Client: The target is a protein-tyrosine-phosphatase from Burkholderiaceae: MIEQALIICDGNVCRSPMAGALLSRAVPNLAVRSAGLVALAGRPAARLAIDVMTRRGIALGGHVAQQVHLGHVRESALILAMTNAQCRELERRYPFARGRVFQLDQTTKQDIPDPFGKPEAVFEMVAQHIEHALEHWVARVGVTETRGAVN

The starting design is a 77-residue minibinder: MTAEEKFEKMAKKVRKSNDKDEILKLFNEFADVLHKEKGLGKDMTKKAKQYLKFYPEEDPLESTKKAGIQLLKNLLQ

Predicted starting complex, target first:
Amino acid sequence: MIEQALIICDGNVCRSPMAGALLSRAVPNLAVRSAGLVALAGRPAARLAIDVMTRRGIALGGHVAQQVHLGHVRESALILAMTNAQCRELERRYPFARGRVFQLDQTTKQDIPDPFGKPEAVFEMVAQHIEHALEHWVARVGVTETRGAVN
Amino acid sequence: MTAEEKFEKMAKKVRKSNDKDEILKLFNEFADVLHKEKGLGKDMTKKAKQYLKFYPEEDPLESTKKAGIQLLKNLLQ
């Protein structure tokens, strides 16, 4: 069964669009969406996020920011947020989602900082942090989807 | 007064104003209402205020008012 993942940040213009695109590329059969807790709804991804993703061969120019709503949360088996505070806010708004909400960086437990309004170097650092954090999830989701070989 | 009633009062004042500083003050005051009365987290409240200051260069004032009202309405629910 193909599962759906929801990637959450604040504005849905910087971190979660990048994380969503990177995860979707790494696990093509996973349905990946992103939204924001305090979304700049209707806006494209930040230009610097687009630039950073273009350097990685990923087109992010079609992204439109969305406010997270009940349907997003209800439909997603896995919900990944950039920060611990965002996880807590999601669980406060949607208590039924407890157990499905996780901080992206499971290895270091560090929050992924908000690059909004910062220079390109900060966006690049954030993208690298997201790539590292996603290794945990790619390994777990990829194994689940391809599990069938004994070794 | 309920948070919903405070929202409508804020929105009415914002729609009548042509003063960007007054509009930002009204937005920030309501973000604080969300924190105090609706449990919006401290980090989310700070983030809302940061985004409410954001005005794309080409947007007219009326579009900025509508965007800020909508952002705060989305958080009220």

Where do they meet?

Consultant: Mostly at target loops, which offer hydrophobic Leu37, Val38, Leu40 and Phe116, acidic Asp10 and Asp114, and basic Arg43. The binder's third and fourth helices face these loops, while the turn after its second helix meets a target helix bearing Glu89, Arg92 and Arg93. All structures and binding effects here are computed predictions, not measurements.

Client: What does Tyr51→Ile do in the binder's third helix?

Consultant: It is predicted to weaken binding. Tyrosine lies against the target's Asp10, Gly11, Val38, Leu40 and Phe116, hydrogen bonding to Asp114 and the Gly11 backbone. Isoleucine retains only Val38 and Leu40, probably because it lacks the ring's reach and the hydroxyl.

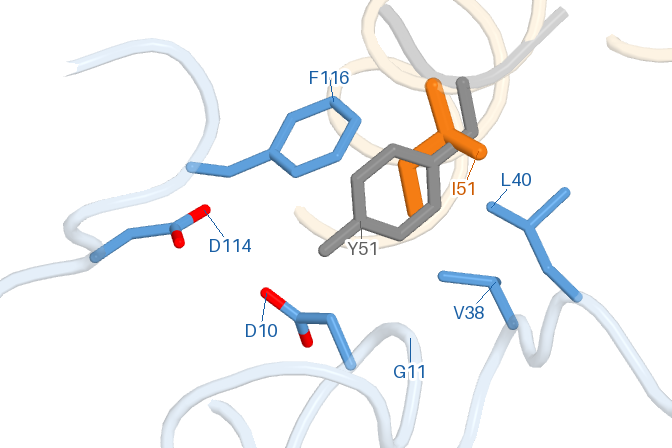
Tyr51→Ile, old side chain gray and new orange, with target residues including Gly11, Val38 and Asp114 in blue. In every panel, a dashed line is a polar contact in that particular model; a bond that most other predictions lack is treated as absent in the text.

Client: How about Leu40→Ala, Gln50→Arg, Ala67→Met and Asn74→Thr?

Consultant: That variant is far inferior by the score. Originally, binder Gln50 and Asn74 rest on target Phe116 and Gln67, respectively, while the other two positions hardly participate. The new complex cannot be modelled reliably, so the cause stays open.

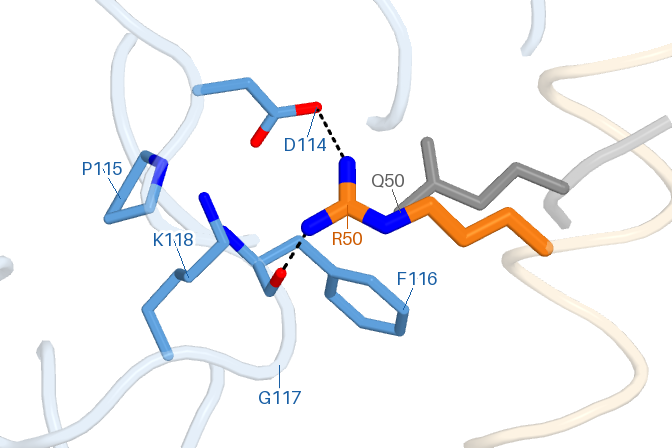
Gln50→Arg with target Asp114, Pro115 and Phe116.

Client: And Gly39→Glu, Leu40→Gln and Gly41→Arg in the turn, plus Phe54→Met?

Consultant: They are predicted to impair binding severely. The binder's glycines make backbone hydrogen bonds to target Arg92 and Glu89, and its Phe54 meets target Phe116. The turn may need glycine's flexibility, but there is no dependable structure to confirm that.

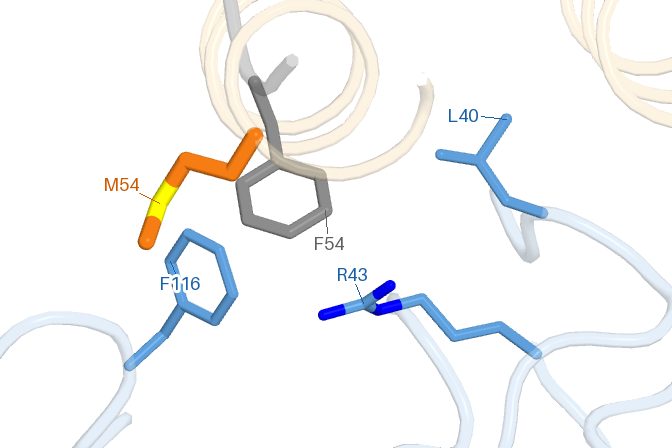
Phe54→Met with target Leu40, Arg43 and Phe116.

Client: What follows from Gly39→Tyr, Lys47→Tyr, Tyr51→Leu and Phe54→Trp?

Consultant: The variant is predicted to bind much more weakly. Its placement is uncertain, but it lacks both the charge behind binder Lys47's salt bridge to target Asp114 and the hydroxyl of binder Tyr51. Either loss could contribute.

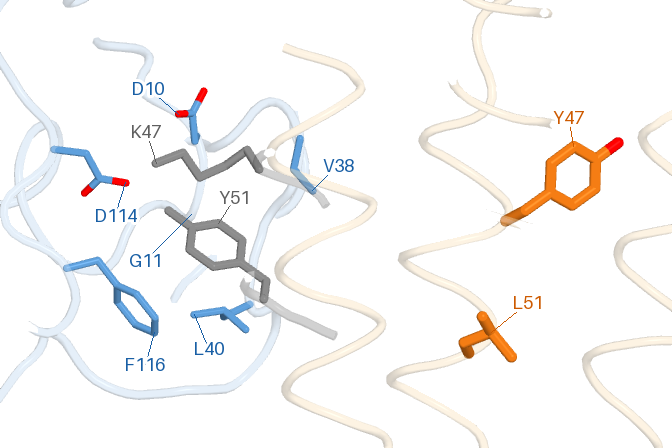
Tyr51→Leu and Lys47→Tyr laid onto the earlier pose, with target Asp10, Val38 and Asp114.

Client: Suppose the third helix takes Asp43→Ala, Lys47→Glu, Gln50→Arg and Tyr51→Ile.

Consultant: By the score, that is inferior. Glutamate puts negative charge beside target Asp10 and Asp114, probably repelling them, and isoleucine holds only target Leu40. Binder Arg50 gains a salt bridge to target Asp114, and binder Tyr55 a hydrogen bond to target Arg43, apparently without compensating.

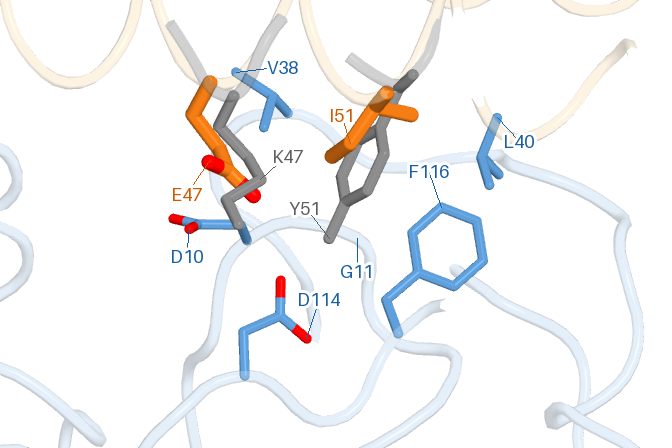
Tyr51→Ile and Lys47→Glu with target Asp10, Leu40 and Asp114.

Client: What about Gln50→Val, Tyr51→Trp, Asp59→Trp and Asn74→Tyr?

Consultant: These are predicted to weaken binding greatly. Binder Asp59, in a loop, pairs with target Arg43 through a charge tryptophan lacks. The larger rings might also crowd the interface, though no trustworthy arrangement emerges.

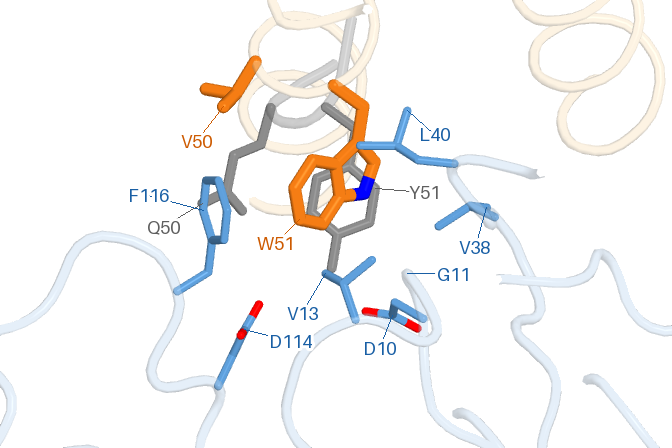
Tyr51→Trp and Gln50→Val with target Asp10, Val38 and Phe116.

Client: And Thr2→Lys, Ala31→Val, Gln50→Lys and Leu76→Ile?

Consultant: Predicted binding is essentially unchanged. Of these, only position 50 contacts the target, and lysine there loosens the packing on its Phe116. Binder Lys47 gains a salt bridge to target Asp10, while binder Tyr51 loses its hydrogen bond to target Gly11; these may offset each other.

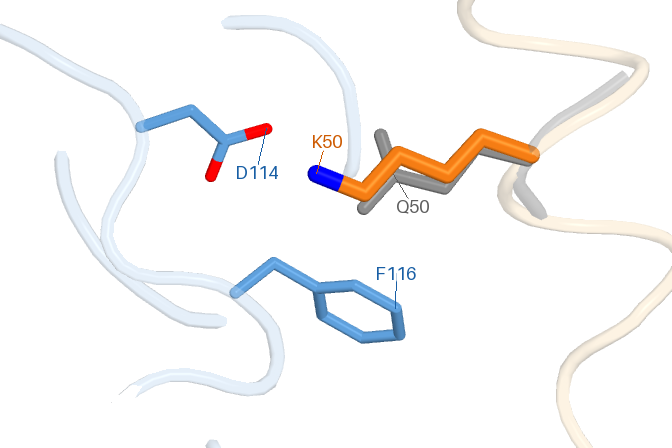
Gln50→Lys with target Asp114 and Phe116.

Client: How does Asn74→Glu fare alone, in the fourth helix?

Consultant: It is inferior by the score to the starting design, still the current lead. Both side chains lie against target Gln67, and binder Lys47 even gains a salt bridge to target Asp10, so the contacts do not explain the decline.

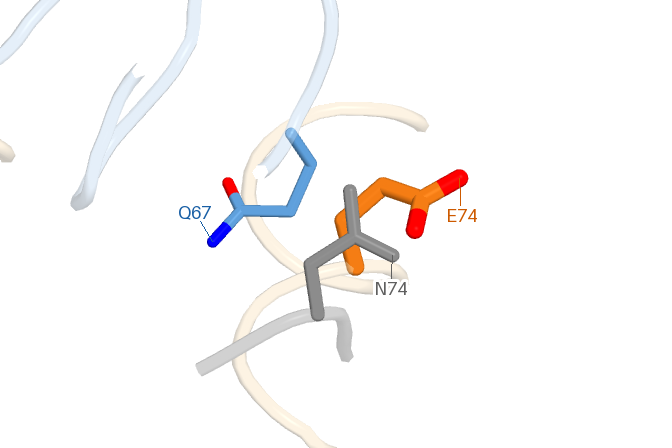
Asn74→Glu with target Gln67.

Client: And Ala67→Asn, in the same helix?

Consultant: That is predicted to strengthen binding, and the variant becomes the current lead. Either residue only grazes target Arg43, and binder Tyr51 loses its hydrogen bond to target Asp114. An amide may suit the surroundings of an arginine, but no new bond at position 67 accounts for the gain.

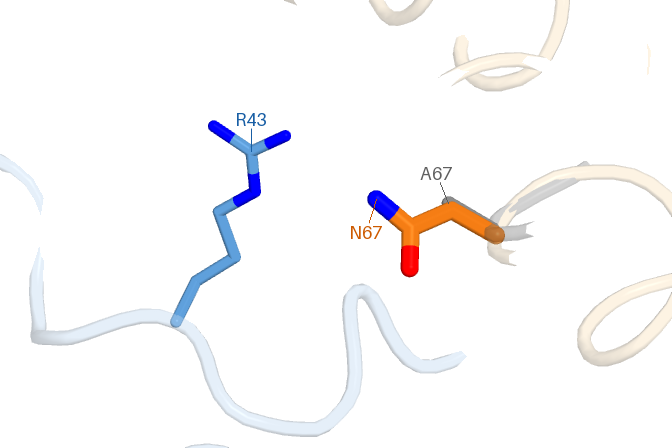
Ala67→Asn with target Arg43.

Client: From there, what do Phe54→Tyr, Asp59→Asn, Asn67→Asp and Leu71→Val do?

Consultant: They are predicted to impair binding. The salt bridge to target Arg43 moves from binder position 59 to 67, while packing thins. In the current lead, Phe54 touches target Leu40, Arg43 and Phe116, whereas tyrosine merely brushes Phe116. The shorter Val71 scarcely reaches target Val38, and binder Tyr51 leaves target Leu40. Reduced hydrophobic burial is a plausible cause.

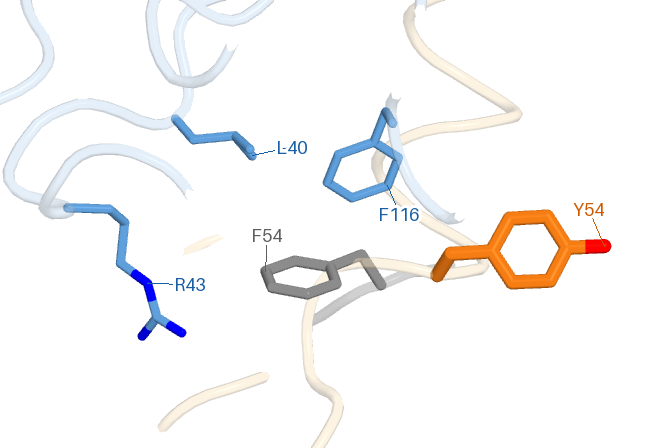
Phe54→Tyr with target Leu40, Arg43 and Phe116.

Client: What about Asn74→His by itself?

Consultant: This variant is predicted to bind far more weakly. Histidine still sits against target Gln67, so the contacts offer no explanation. Since glutamate also scores lower here, asparagine's small, neutral amide may fit particularly well.

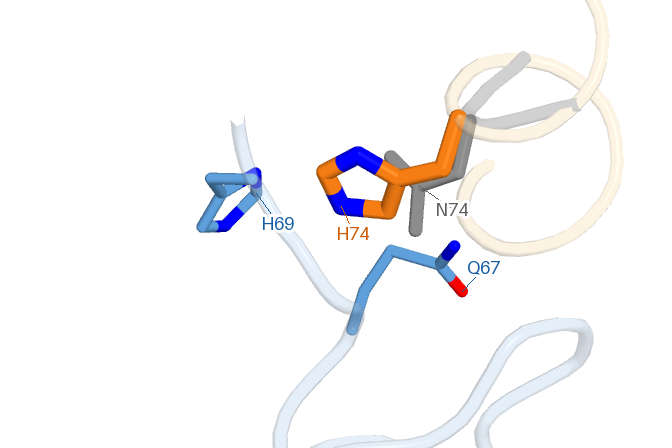
Asn74→His with target Gln67 and His69.

Client: And Asp43→Glu, early in the third helix?

Consultant: It is about level by the score and is not kept. Both acids only skim target Ala85, so the extra length seems to matter little.

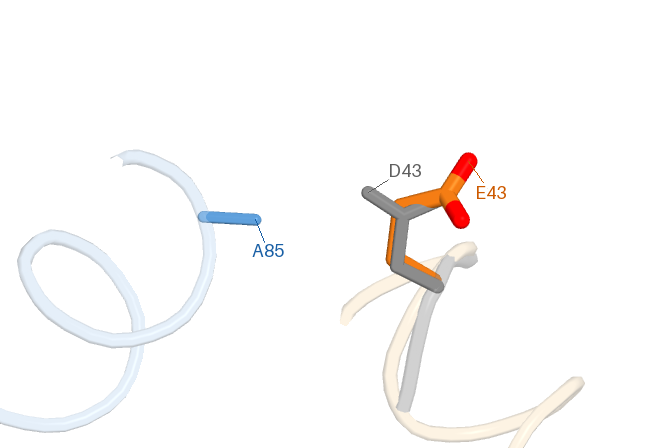
Asp43→Glu with target Ala85.

Client: How do Leu40→Phe, Tyr51→Gln, Phe54→Asn and Tyr55→Ala compare?

Consultant: They are predicted to weaken binding sharply. Glutamine hydrogen bonds to the target's Val38 backbone but gives up Asp10, Gly11, Leu40 and Phe116. Binder positions 54 and 55 largely release target Leu40 and Arg43. New packing, of binder Phe40 on target Arg93 and binder Leu71 on target Leu40, seems insufficient to replace the lost rings.

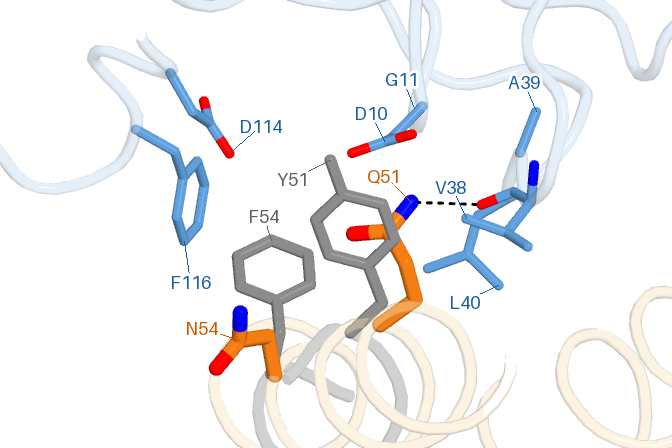
Tyr51→Gln and Phe54→Asn with target Val38, Leu40 and Phe116.

Client: What of Ala48→Ile, Tyr51→Gln, Asn74→Glu and Leu75→Val?

Consultant: The combination is far inferior by the score. Isoleucine gains packing on target Val38, and binder Glu58 pairs with target Arg43. However, glutamine again covers less than tyrosine, binder Glu74 hardly meets target Gln67, and position 75 trades target Val38 for Arg93. Those losses may share the blame.

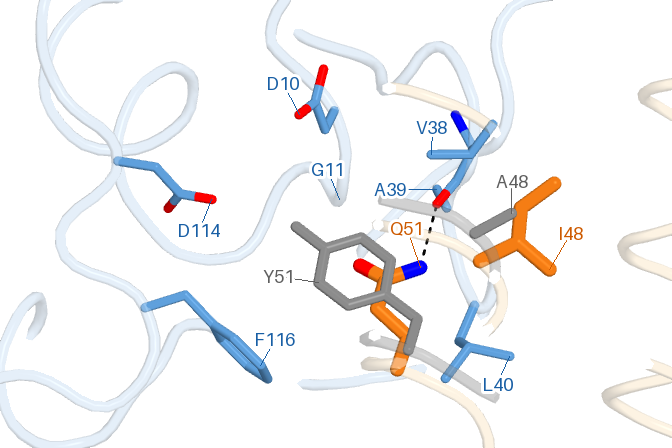
Tyr51→Gln and Ala48→Ile with target Gly11, Val38 and Leu40.

Client: And Ala11→Val, Asp43→Glu, Phe54→Glu and Thr64→Phe?

Consultant: Predicted binding stays about the same, so the current lead stands. Binder positions 11 and 64 make no lasting contact, and 43 remains peripheral. Glutamate at 54 keeps only target Phe116, and binder Tyr51 loses its hydrogen bond to target Gly11. Neither that bond nor a ring at 54 appears essential in this combination.

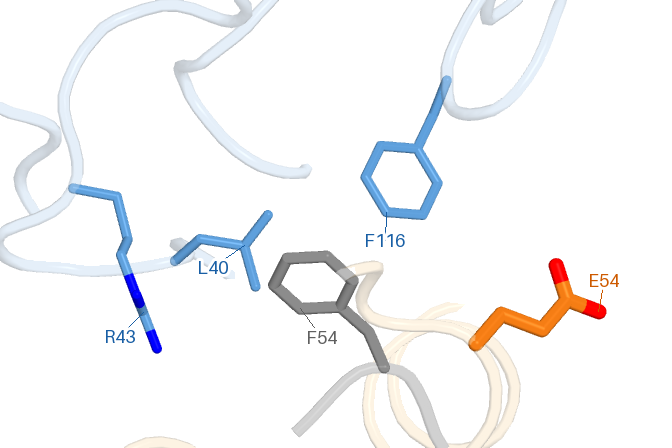
Phe54→Glu with target Leu40, Arg43 and Phe116.

Client: What happens with Lys38→Tyr, Asp43→Val, Ala48→Tyr and Tyr51→Phe?

Consultant: The variant is predicted to bind much more weakly. Phenylalanine removes the hydroxyl at 51, and tyrosine at 48 may be too bulky where alanine just reaches target Val38. Without a credible model of the complex, both explanations are tentative.

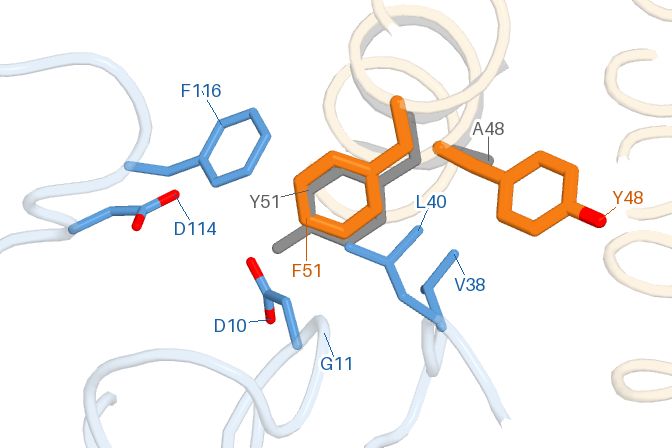
Tyr51→Phe and Ala48→Tyr with target Asp10, Gly11 and Val38.

Client: Consider Lys38→Asp, Gly41→Arg, Phe54→Asp and Tyr55→Asp.

Consultant: That set is predicted to impair binding greatly. No clear docking emerges, but short, charged aspartates seem poor substitutes for the rings covering target Leu40, Arg43 and Phe116. The other mutations could disturb the turn.

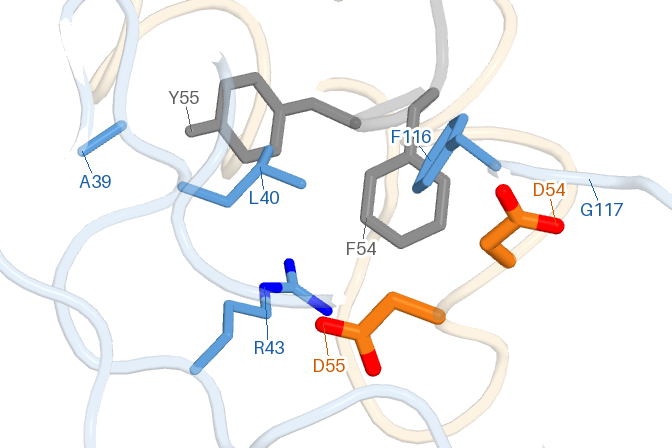
Phe54→Asp and Tyr55→Asp laid onto the earlier pose, with target Leu40, Arg43 and Phe116.

Client: And Lys38→Tyr, Tyr51→Gly, Tyr55→Asp and Asp59→Tyr?

Consultant: By the score, the result is far inferior. It removes the tyrosines lying on target Leu40 and the acid paired with target Arg43, and glycine tends to destabilize helices. The binder cannot be placed with confidence, and these effects cannot be separated.

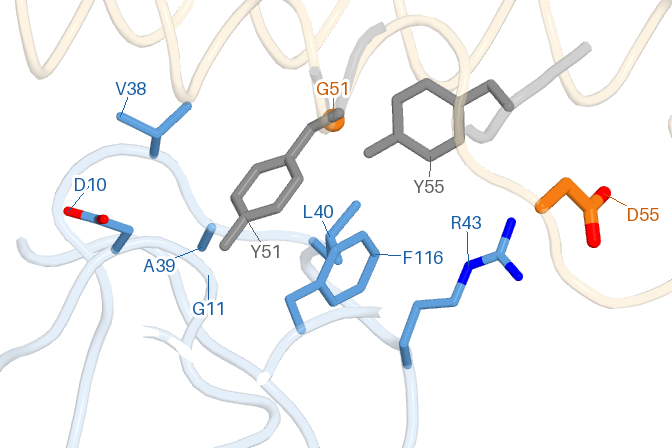
Tyr51→Gly and Tyr55→Asp laid onto the earlier pose, with target Val38, Leu40 and Arg43.

Client: What about Glu8→Asp, Glu29→Lys, Pro56→Lys and Glu58→Gln?

Consultant: Together they are predicted to improve binding greatly, and all pass into the current lead. These positions, spread over the first three helices, have no persistent target contact before or after, so contacts cannot explain it. Replacing proline may steady the third helix, or the more positive charge may help, but no mutation can be credited individually.

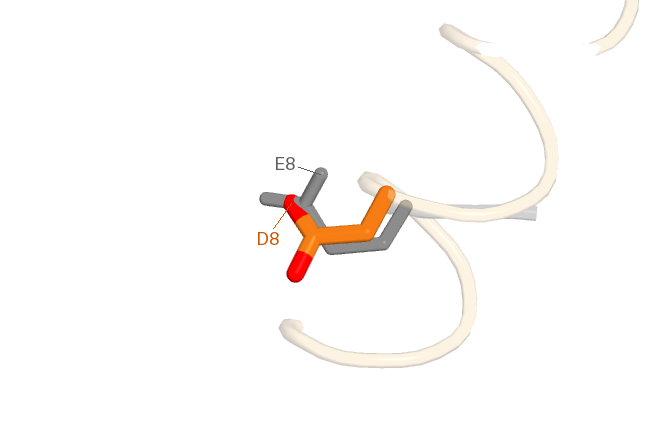
Glu8→Asp, with no target residue close enough to draw.

Client: Which design is best overall?

Consultant: That last variant, far superior to the start by the score and with a confidently predicted interface. It carries Glu8→Asp, Glu29→Lys, Pro56→Lys, Glu58→Gln and Ala67→Asn: MTAEEKFDKMAKKVRKSNDKDEILKLFNKFADVLHKEKGLGKDMTKKAKQYLKFYKEQDPLESTKKNGIQLLKNLLQ

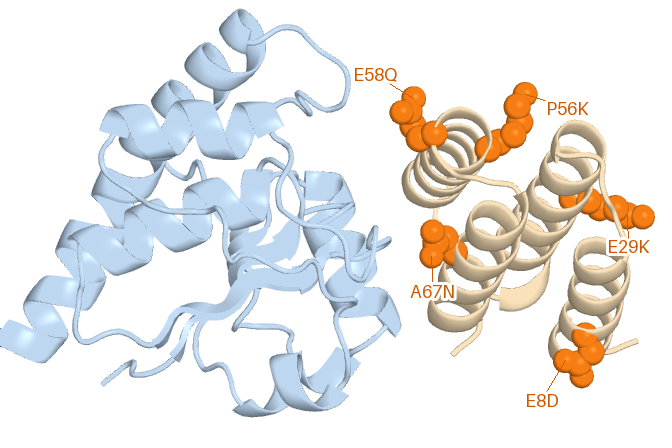
The final complex, target pale blue and binder pale orange, with side chains that differ from the start as orange spheres.

Client: So what does this target want from a binder?

Consultant: The predictions favor tyrosine at binder position 51, spanning target Asp10, Gly11, Val38, Leu40 and Phe116. Around it, the binder's hydrophobic Met44, Leu71 and Leu75 cover target Val38, while its Phe54 and Tyr55 extend the packing to target Arg43, with some latitude at 54.

They also favor complementary charges, with binder Lys47 facing target Asp114 and binder Asp59 facing target Arg43, and a glycine-rich turn bonding to target Glu89 and Arg92, although that evidence comes from combined mutations. Single mutations support keeping binder Asn74 beside target Gln67.

They disfavor shrinking binder Tyr51, stripping several rings at once, an acid at 47, and glutamate or histidine at 74. The predicted gains come from keeping the main interface residues while changing positions at the rim or outside it.